User: The target is a PTS EIIA type-2 domain-containing protein from Bacillota.

Target sequence: MIDERLIILDSSLSSKSEVLHYLAEQTKGVGYLGNVERYLMTVNEREKEFSTAIGHSVSIPHGKSQEVLQPFICFIRTLQKIPWDQIENEVDLIFLLGIPEKQKGTLHLKILAEISKKLLDESFREQLAVGNKETILKQLYQIENNVINH

Starting binder: MSRRRRRERAFRRALLLNFLIDGIRSGEPLTPADERYMRRVVRLLAAGVLPPEDVEERFAAAFRR

Predicted structure:
């Protein structure tokens, strides 16, 4: 679920579309994702139902798709604030989550719950904003461990 | 209510709404009554009528399964 190649820090990408496409292409490159465009259609459909911009410059775009070959978490920190939704919420701390279509819904909700618990911690948000890859990678492994081990 | 507390409450509300919406979308076997209940909770939470604290308590119980 976690791979250091899916953690991108201090990126110059400046739009929602660029960020989502870049992360999906990286995920395909590590072998966790098939067709990028079909996956991103599901992400965009979910985003339209209710924005995943949640405050504190954080968004959690995600999608359940046949194209997701195993669960994954991407993270990107951008140098510029990115307009994310129709009410002009801006983000620079962005997760992208992928869940296989045949996966039981309990895994999907566990991943969201564990990420949400971490995001409620101000110290975790500070680490996302200014931390290095090793620090952030360690935090994401904790999320994976909690998802697997309850 | 202070600006910081208002921002934190809005953050918790957004997290809860995302979680509940994904619960409805997940295709988990929900009875029609459970789905109607969850959709009502989503509407009340989004409208600011239902405090996120009350919904968060229900989340804690769900995570123990």
């Amino acid at each position: 679920m976690i791979d250091e190649r899916l953690i991108i820090l201090d990126s110059s990408l400046s739009s929602k579309s660029e960020v989502l496409h870049y992360l999906a292409e990286q995920t395909k490159g590590v072998g966790y994702l098939g067709n990028v465009e079909r996956y991103l259609m599901t992400v965009n459909e979910r985003e339209k139902e209710f924005s995943t911009a949640i405050g504190h410059s954080v968004s959690i775009p995600h999608g359940k798709s046949q194209e997701v070959l195993q669960p994954f978490i991407c993270f990107i920190r951008t140098l510029q604030k990115i307009p994310w939704d129709q009410i002009e919420n801006e983000v620079d701390l962005i997760f992208l989550l992928g869940i296989p279509e045949k996966q039981k819904g309990t895994l999907h909700l566990k991943i969201l719950a564990e990420i949400s618990k971490k995001l409620l911690d101000e110290s975790f948000r500070e680490q996302l904003a200014v931390g290095n890859k090793e620090t952030i990678l360690k935090q994401l492994y904790q999320i994976e461990n909690n998802v697997i081990n309850h | 209510m202070s600006r910081r507390r208002r921002r934190e409450r809005a953050f918790r509300r957004a997290l809860l709404l995302n979680f509940l919406i994904d619960g409805i979308r997940s295709g988990e076997p929900l009875t029609p009554a459970d789905e109607r209940y969850m959709r009502r909770v989503v509407r009340l939470l989004a409208a600011g009528v239902l405090p996120p604290e009350d919904v968060e308590e229900r989340f804690a119980a769900a995570f123990r399964r």

Reply: All structures and effects here come from structure prediction, with no binding measured.

User: As a first step, is substituting p.Asn18Ala and p.Phe19Lys in the binder predicted to favour binding?

Reply: No, it is strongly unfavourable, and no reliable complex emerges. Asn18 hydrogen-bonds to the target's Arg46 and Ser51 backbone, while Phe19 rests on its Leu109 and Leu112. Alanine cannot make those bonds and lysine brings charge to a hydrophobic patch, so either could be responsible. The starting binder remains the parent sequence, the best so far.

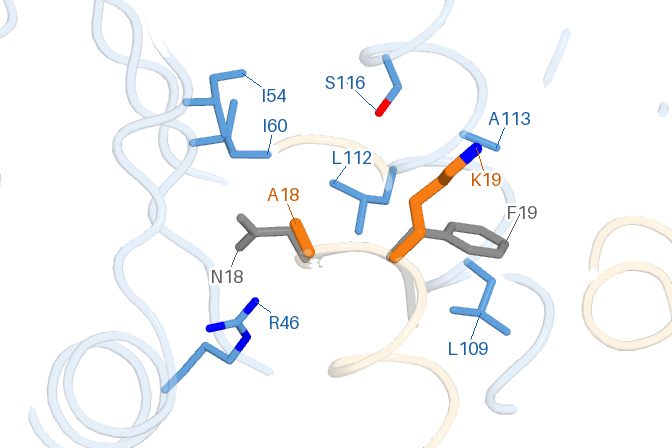
p.Asn18Ala and p.Phe19Lys, old side chains gray and new orange, near target Arg46, Leu109 and Leu112 in blue. These views use one predicted model apiece and draw its polar contacts as dashes; the discussion ignores those that don't recur across predictions.

User: Any predicted binding benefit from p.Glu28Ser?

Reply: No benefit, no harm. This loop glutamate only grazes target Gly105 and Thr106, so serine's lack of steady contact probably costs little.

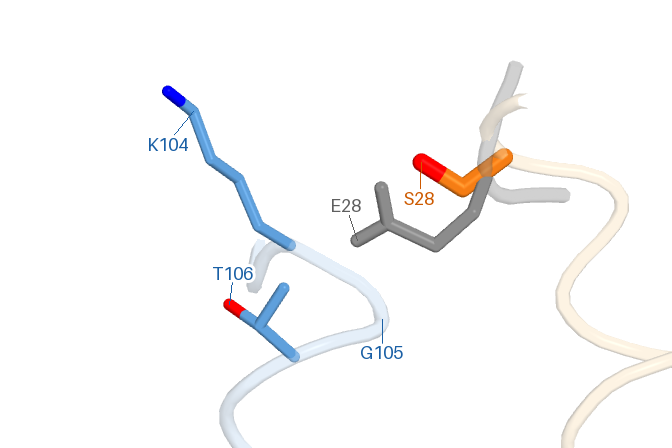
p.Glu28Ser near target Gly105 and Thr106.

User: For p.Phe11His with p.Arg25Tyr, which way does predicted binding move?

Reply: Sharply downward, with no dependable pose. Phe11 lies against target Ile54, Gly55, His56, Leu119 and Leu120, a largely hydrophobic site that may suit histidine poorly. Tyrosine also cannot keep Arg25's salt bridge to target Glu49. The two effects cannot be separated.

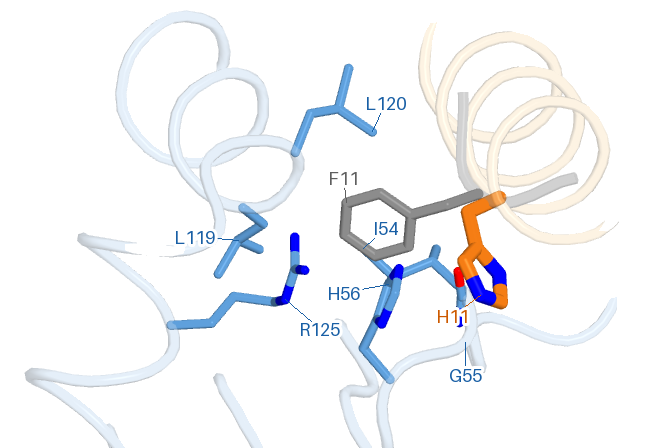
p.Phe11His near target Ile54, His56, Leu119 and Leu120.

User: Imagine the parent sequence with p.Glu8Leu and p.Leu15Ile. How would its modelled affinity compare?

Reply: It is lower. Position 8 is peripheral either way, but Ile15 loses leucine's contact with target Ile54, keeping Ser116 and Leu120. Branching nearer the backbone may shorten its reach, though neither substitution is isolated. The binder's Ile21 gains contact with target Arg46, evidently without compensating.

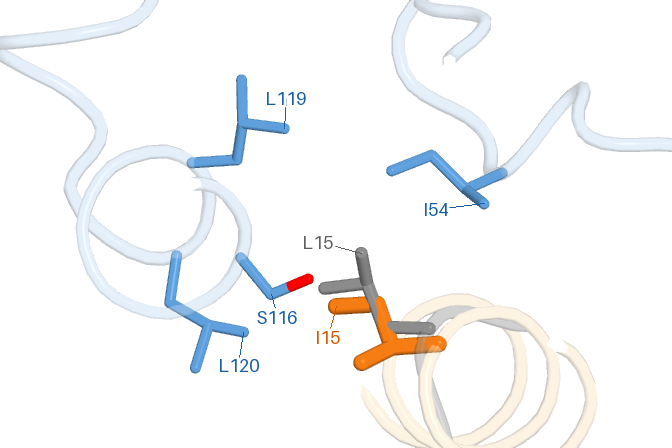
p.Leu15Ile near target Ile54, Ser116 and Leu120.

User: Is predicted binding enhanced by p.Arg4Asn with p.Phe63Leu?

Reply: No, it is essentially unaltered. Position 4 loses its salt bridge to target Glu122, and position 63 its faint touch on Lys117. A new salt bridge from binder Glu8 to target Arg125 may offset this.

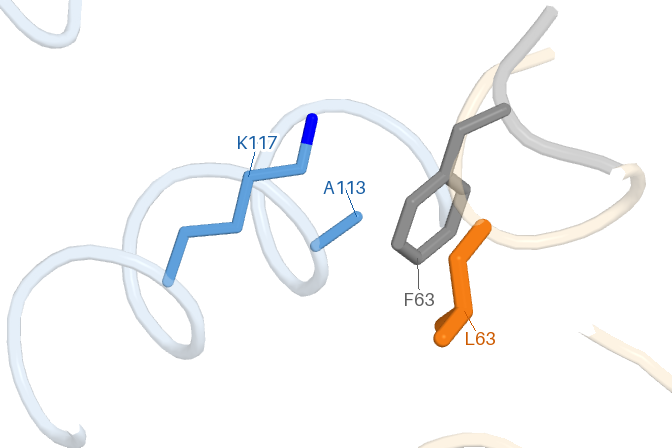
p.Phe63Leu near target Ala113 and Lys117.

User: Is it true that p.Arg64Leu would leave predicted binding unaffected?

Reply: No, it rises, and this becomes the parent sequence. Neither residue holds a steady target contact from this loop near the binder's end. Binder Ser26 newly meets target His108, but the contacts don't clearly explain the gain.

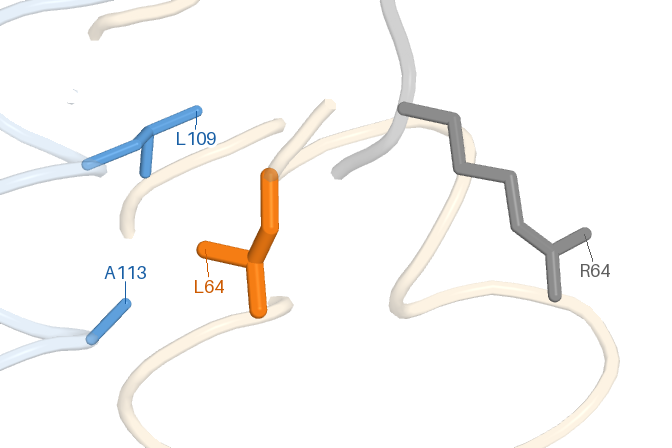
p.Arg64Leu near target Leu109 and Ala113, with the old binder laid onto the new pose.

User: Is p.Phe11Leu with p.Phe59Ala a favourable change in the model?

Reply: Yes, favourable, and both are carried forward. Leu11 keeps target Ile54, His56 and Leu120 but gives up Gly55 and Leu119. Position 59, in the third helix, has no steady target contact either way. Binder Leu15 now reaches target Leu119, and Leu64 settles on target Leu109 and Lys110, while Ser26 leaves His108. Smaller side chains may let the binder seat better, but neither earns the credit alone.

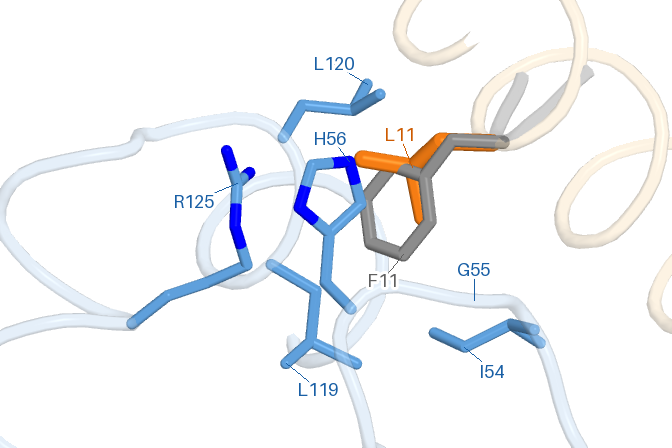
p.Phe11Leu near target Ile54, His56 and Leu120.

User: Any predicted benefit from p.Leu11Asn with p.Asn18Asp?

Reply: None. The pair is a severe liability, leaving no credible pose. Asparagine puts a polar amide where Leu11 covers target Ile54 and Leu120. Aspartate could in principle pair with target Arg46, but lacks the hydrogen-bond donor of Asn18's side chain. Either may be the cause.

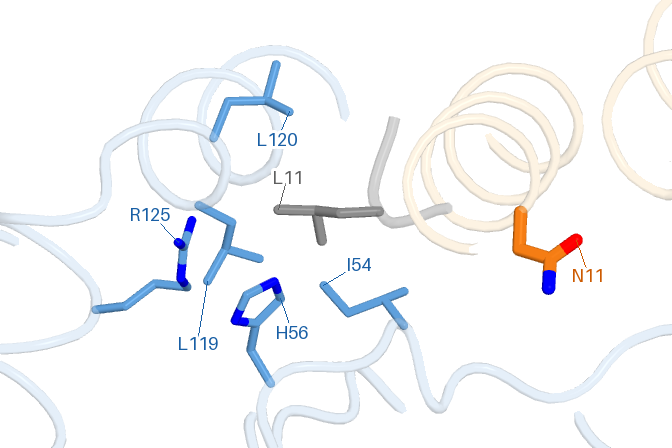
p.Leu11Asn near target Ile54, His56 and Leu120, with the variant laid onto the earlier pose.

User: For p.Ala14Asn, what is the direction of any predicted change?

Reply: There is no directional change. Asparagine keeps alanine's contact with target Ile54 and adds a hydrogen bond to its backbone. That bond may only repay the cost of taking the amide out of water.

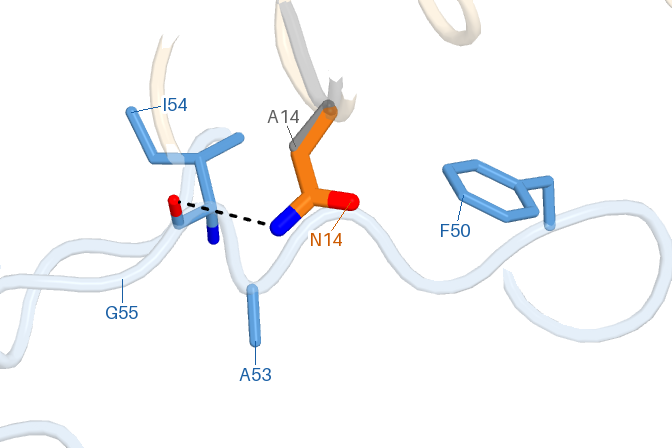
p.Ala14Asn near target Phe50 and Ile54.

User: Suppose the next step combines p.Ala14Asn with p.Asp34Glu. How does modelled affinity compare with the parent sequence?

Reply: It is comparable. Asn14 makes the same backbone bond, and position 34, in the second helix, keeps its charge and still has no steady target contact. Neither substitution is kept.

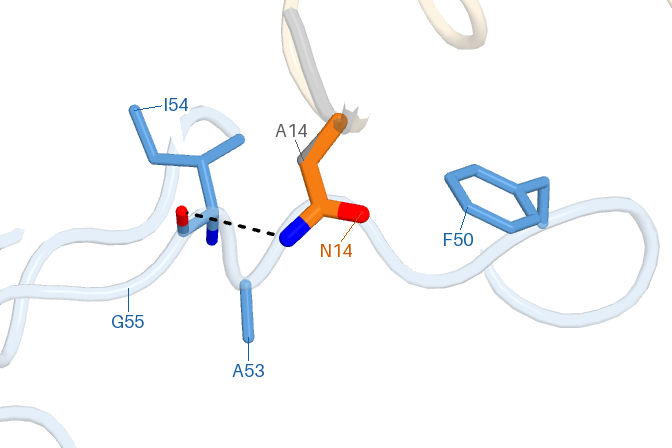
p.Ala14Asn near target Ile54 and Gly55.

User: Does p.Leu64Arg enhance predicted binding?

Reply: No, it diminishes it. Leucine's contacts with target Leu109 and Lys110 vanish, and arginine makes no steady replacement. This lone reversal supports leucine here, plausibly because it covers a hydrophobic surface without bringing positive charge near Lys110.

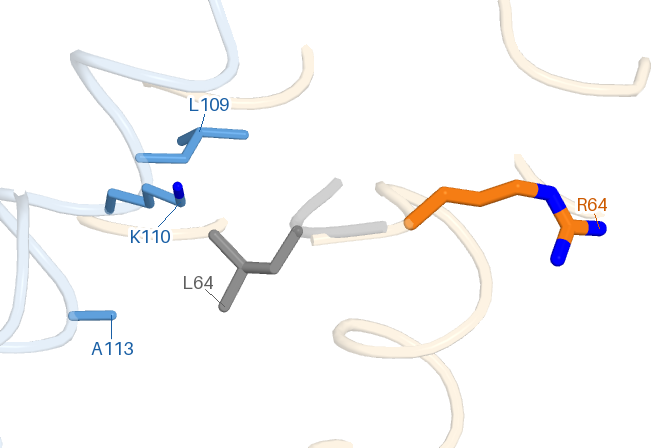
p.Leu64Arg near target Leu109 and Lys110.

User: Would p.Leu11Phe with p.Phe63Leu leave predicted binding unaffected?

Reply: No, it drops. Phe11 adds target Gly55, Leu119 and Arg125 to leucine's contacts, and binder Glu8 gains a hydrogen bond to target His56, so more contact need not help. The ring may be too bulky, but position 63 now rests on target Leu109 with either side chain, so shrinking it could matter too.

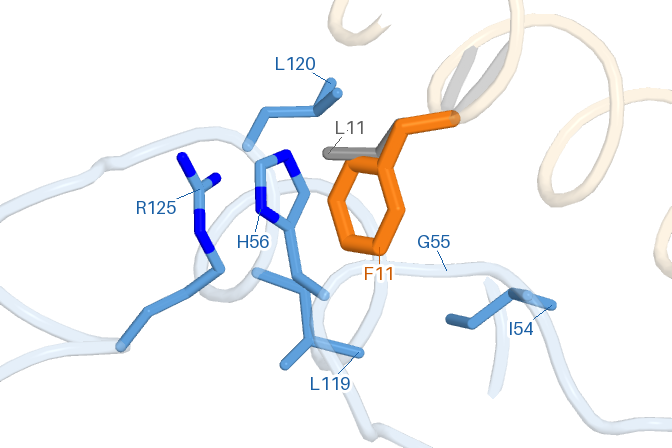
p.Leu11Phe near target Ile54, Leu119 and Arg125.

User: Is p.Leu15Phe with p.Asp22Gln predicted to be favourable?

Reply: No, it is very unfavourable, and the binder finds no convincing placement. Asp22 forms a salt bridge with target Arg46 and a hydrogen bond with His62, and glutamine removes its charge. Phenylalanine may also crowd Leu15's site among target Ile54, Ser116, Leu119 and Leu120. Either could account for the loss.

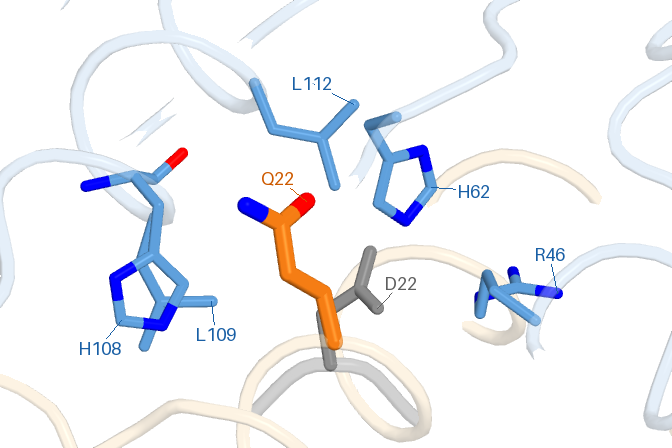
p.Asp22Gln near target Arg46, His62 and His108.

User: Does the model show any benefit from p.Pro51Asp?

Reply: Neither benefit nor harm. This loop position makes no steady target contact with either residue, which probably explains its tolerance.

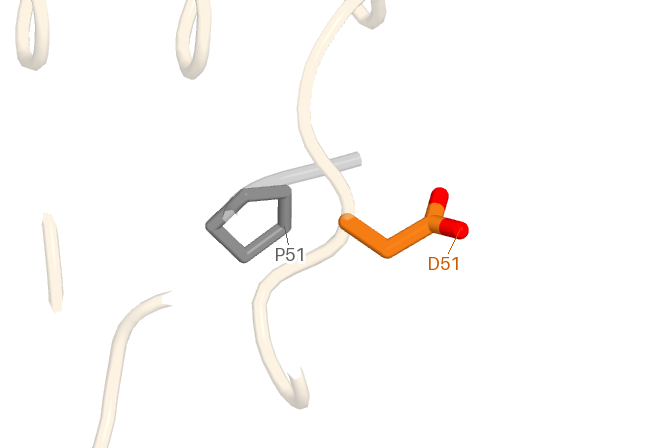
p.Pro51Asp, with no target residue close enough to draw.

User: Which direction does predicted binding take with p.Leu15Met and p.Gly23Tyr?

Reply: Steeply downward. Methionine keeps leucine's partners, and Tyr23 presses on target Leu109, which glycine only brushes. However, binder Leu64 loses target Leu109 and Lys110, and binder Arg12 loses Leu120. Tyrosine may displace Leu64, though methionine cannot be cleared.

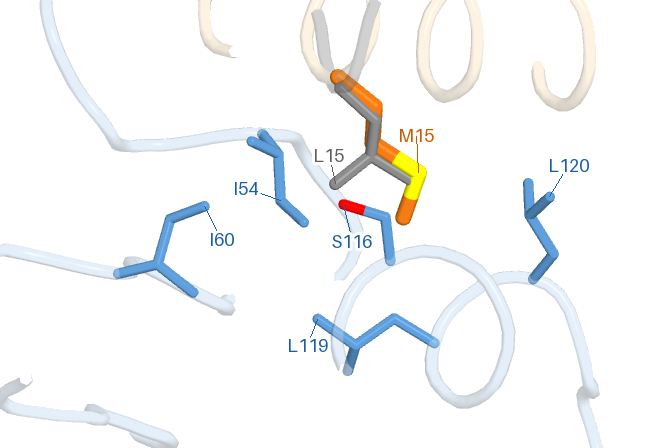
p.Leu15Met near target Ile54, Ser116, Leu119 and Leu120.

User: If a binder differs from the parent sequence only by p.Arg7Lys, how does its expected affinity compare?

Reply: It is roughly unchanged. Both long, positive side chains lie against target His56, so they appear interchangeable.

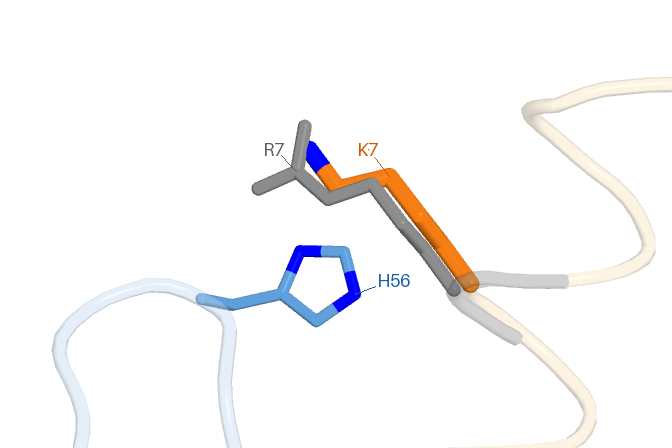
p.Arg7Lys near target His56.

User: Is predicted binding enhanced by p.Ser26Phe with p.Ala46Lys?

Reply: Yes, enhanced, and both join the parent sequence. Where serine just skims target Leu109, Phe26 lies against target Lys64 and His108, whose aliphatic stem and ring can suit an aromatic neighbour. Binder Lys46 lightly touches target Glu49 and Phe50, where alanine has no steady contact. Binder Asp22 gains a hydrogen bond to His108, while Arg25 stops packing against target Arg46 and Glu8 nears the like-charged target Glu122. Phe26 is the likelier contributor, but it is not isolated.

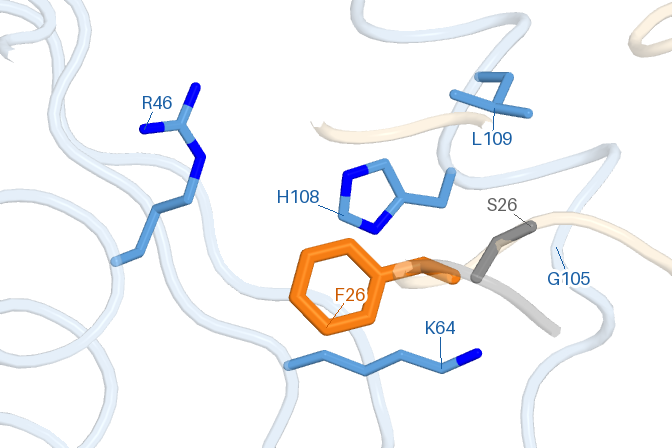
p.Ser26Phe near target Lys64 and His108.

User: Which design is best overall?

Reply: That one, carrying p.Phe11Leu, p.Ser26Phe, p.Ala46Lys, p.Phe59Ala and p.Arg64Leu. It is predicted to bind far better than the start, with a confidently modelled interface.

Final binder: MSRRRRRERALRRALLLNFLIDGIRFGEPLTPADERYMRRVVRLLKAGVLPPEDVEERAAAAFLR

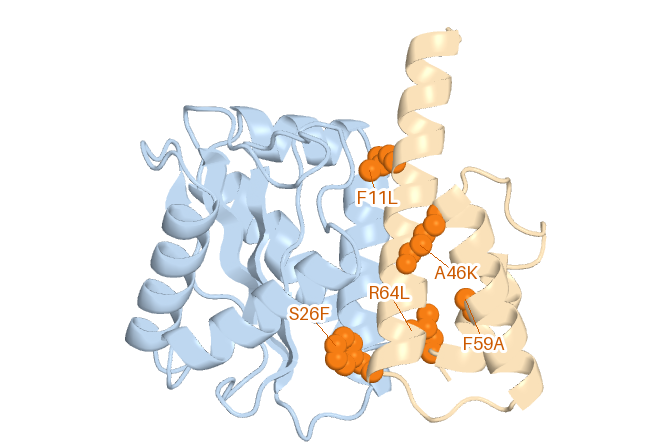
The final complex, with the target pale blue, the binder pale orange and side chains that differ from the start as orange spheres.

User: What does this target want from a binder?

Reply: The predictions favour a first helix that pairs hydrophobic packing with a polar centre. Binder Leu11 and Leu15 cover the patch around target Ile54 and Leu120, and Phe19 covers Leu109 and Leu112. Leu17 and Ile21 rest on target Phe50, though neither is varied here. Between the patches, Asn18 and Asp22 engage target Arg46, with Asp22 also bonding to His62 and His108. An aromatic at binder position 26 extends the interface, and leucine at 64, the best-isolated gain, joins Phe63 on target Leu109.

The predictions argue against polar residues at binder positions 11 and 19, replacing Leu15, Asn18 or Asp22, and bulk at 23, although all these warnings come from paired substitutions. Arginine at 64 is disfavoured on its own. The changes tried at 7, 14, 28, 34 and 51 make little difference to predicted binding.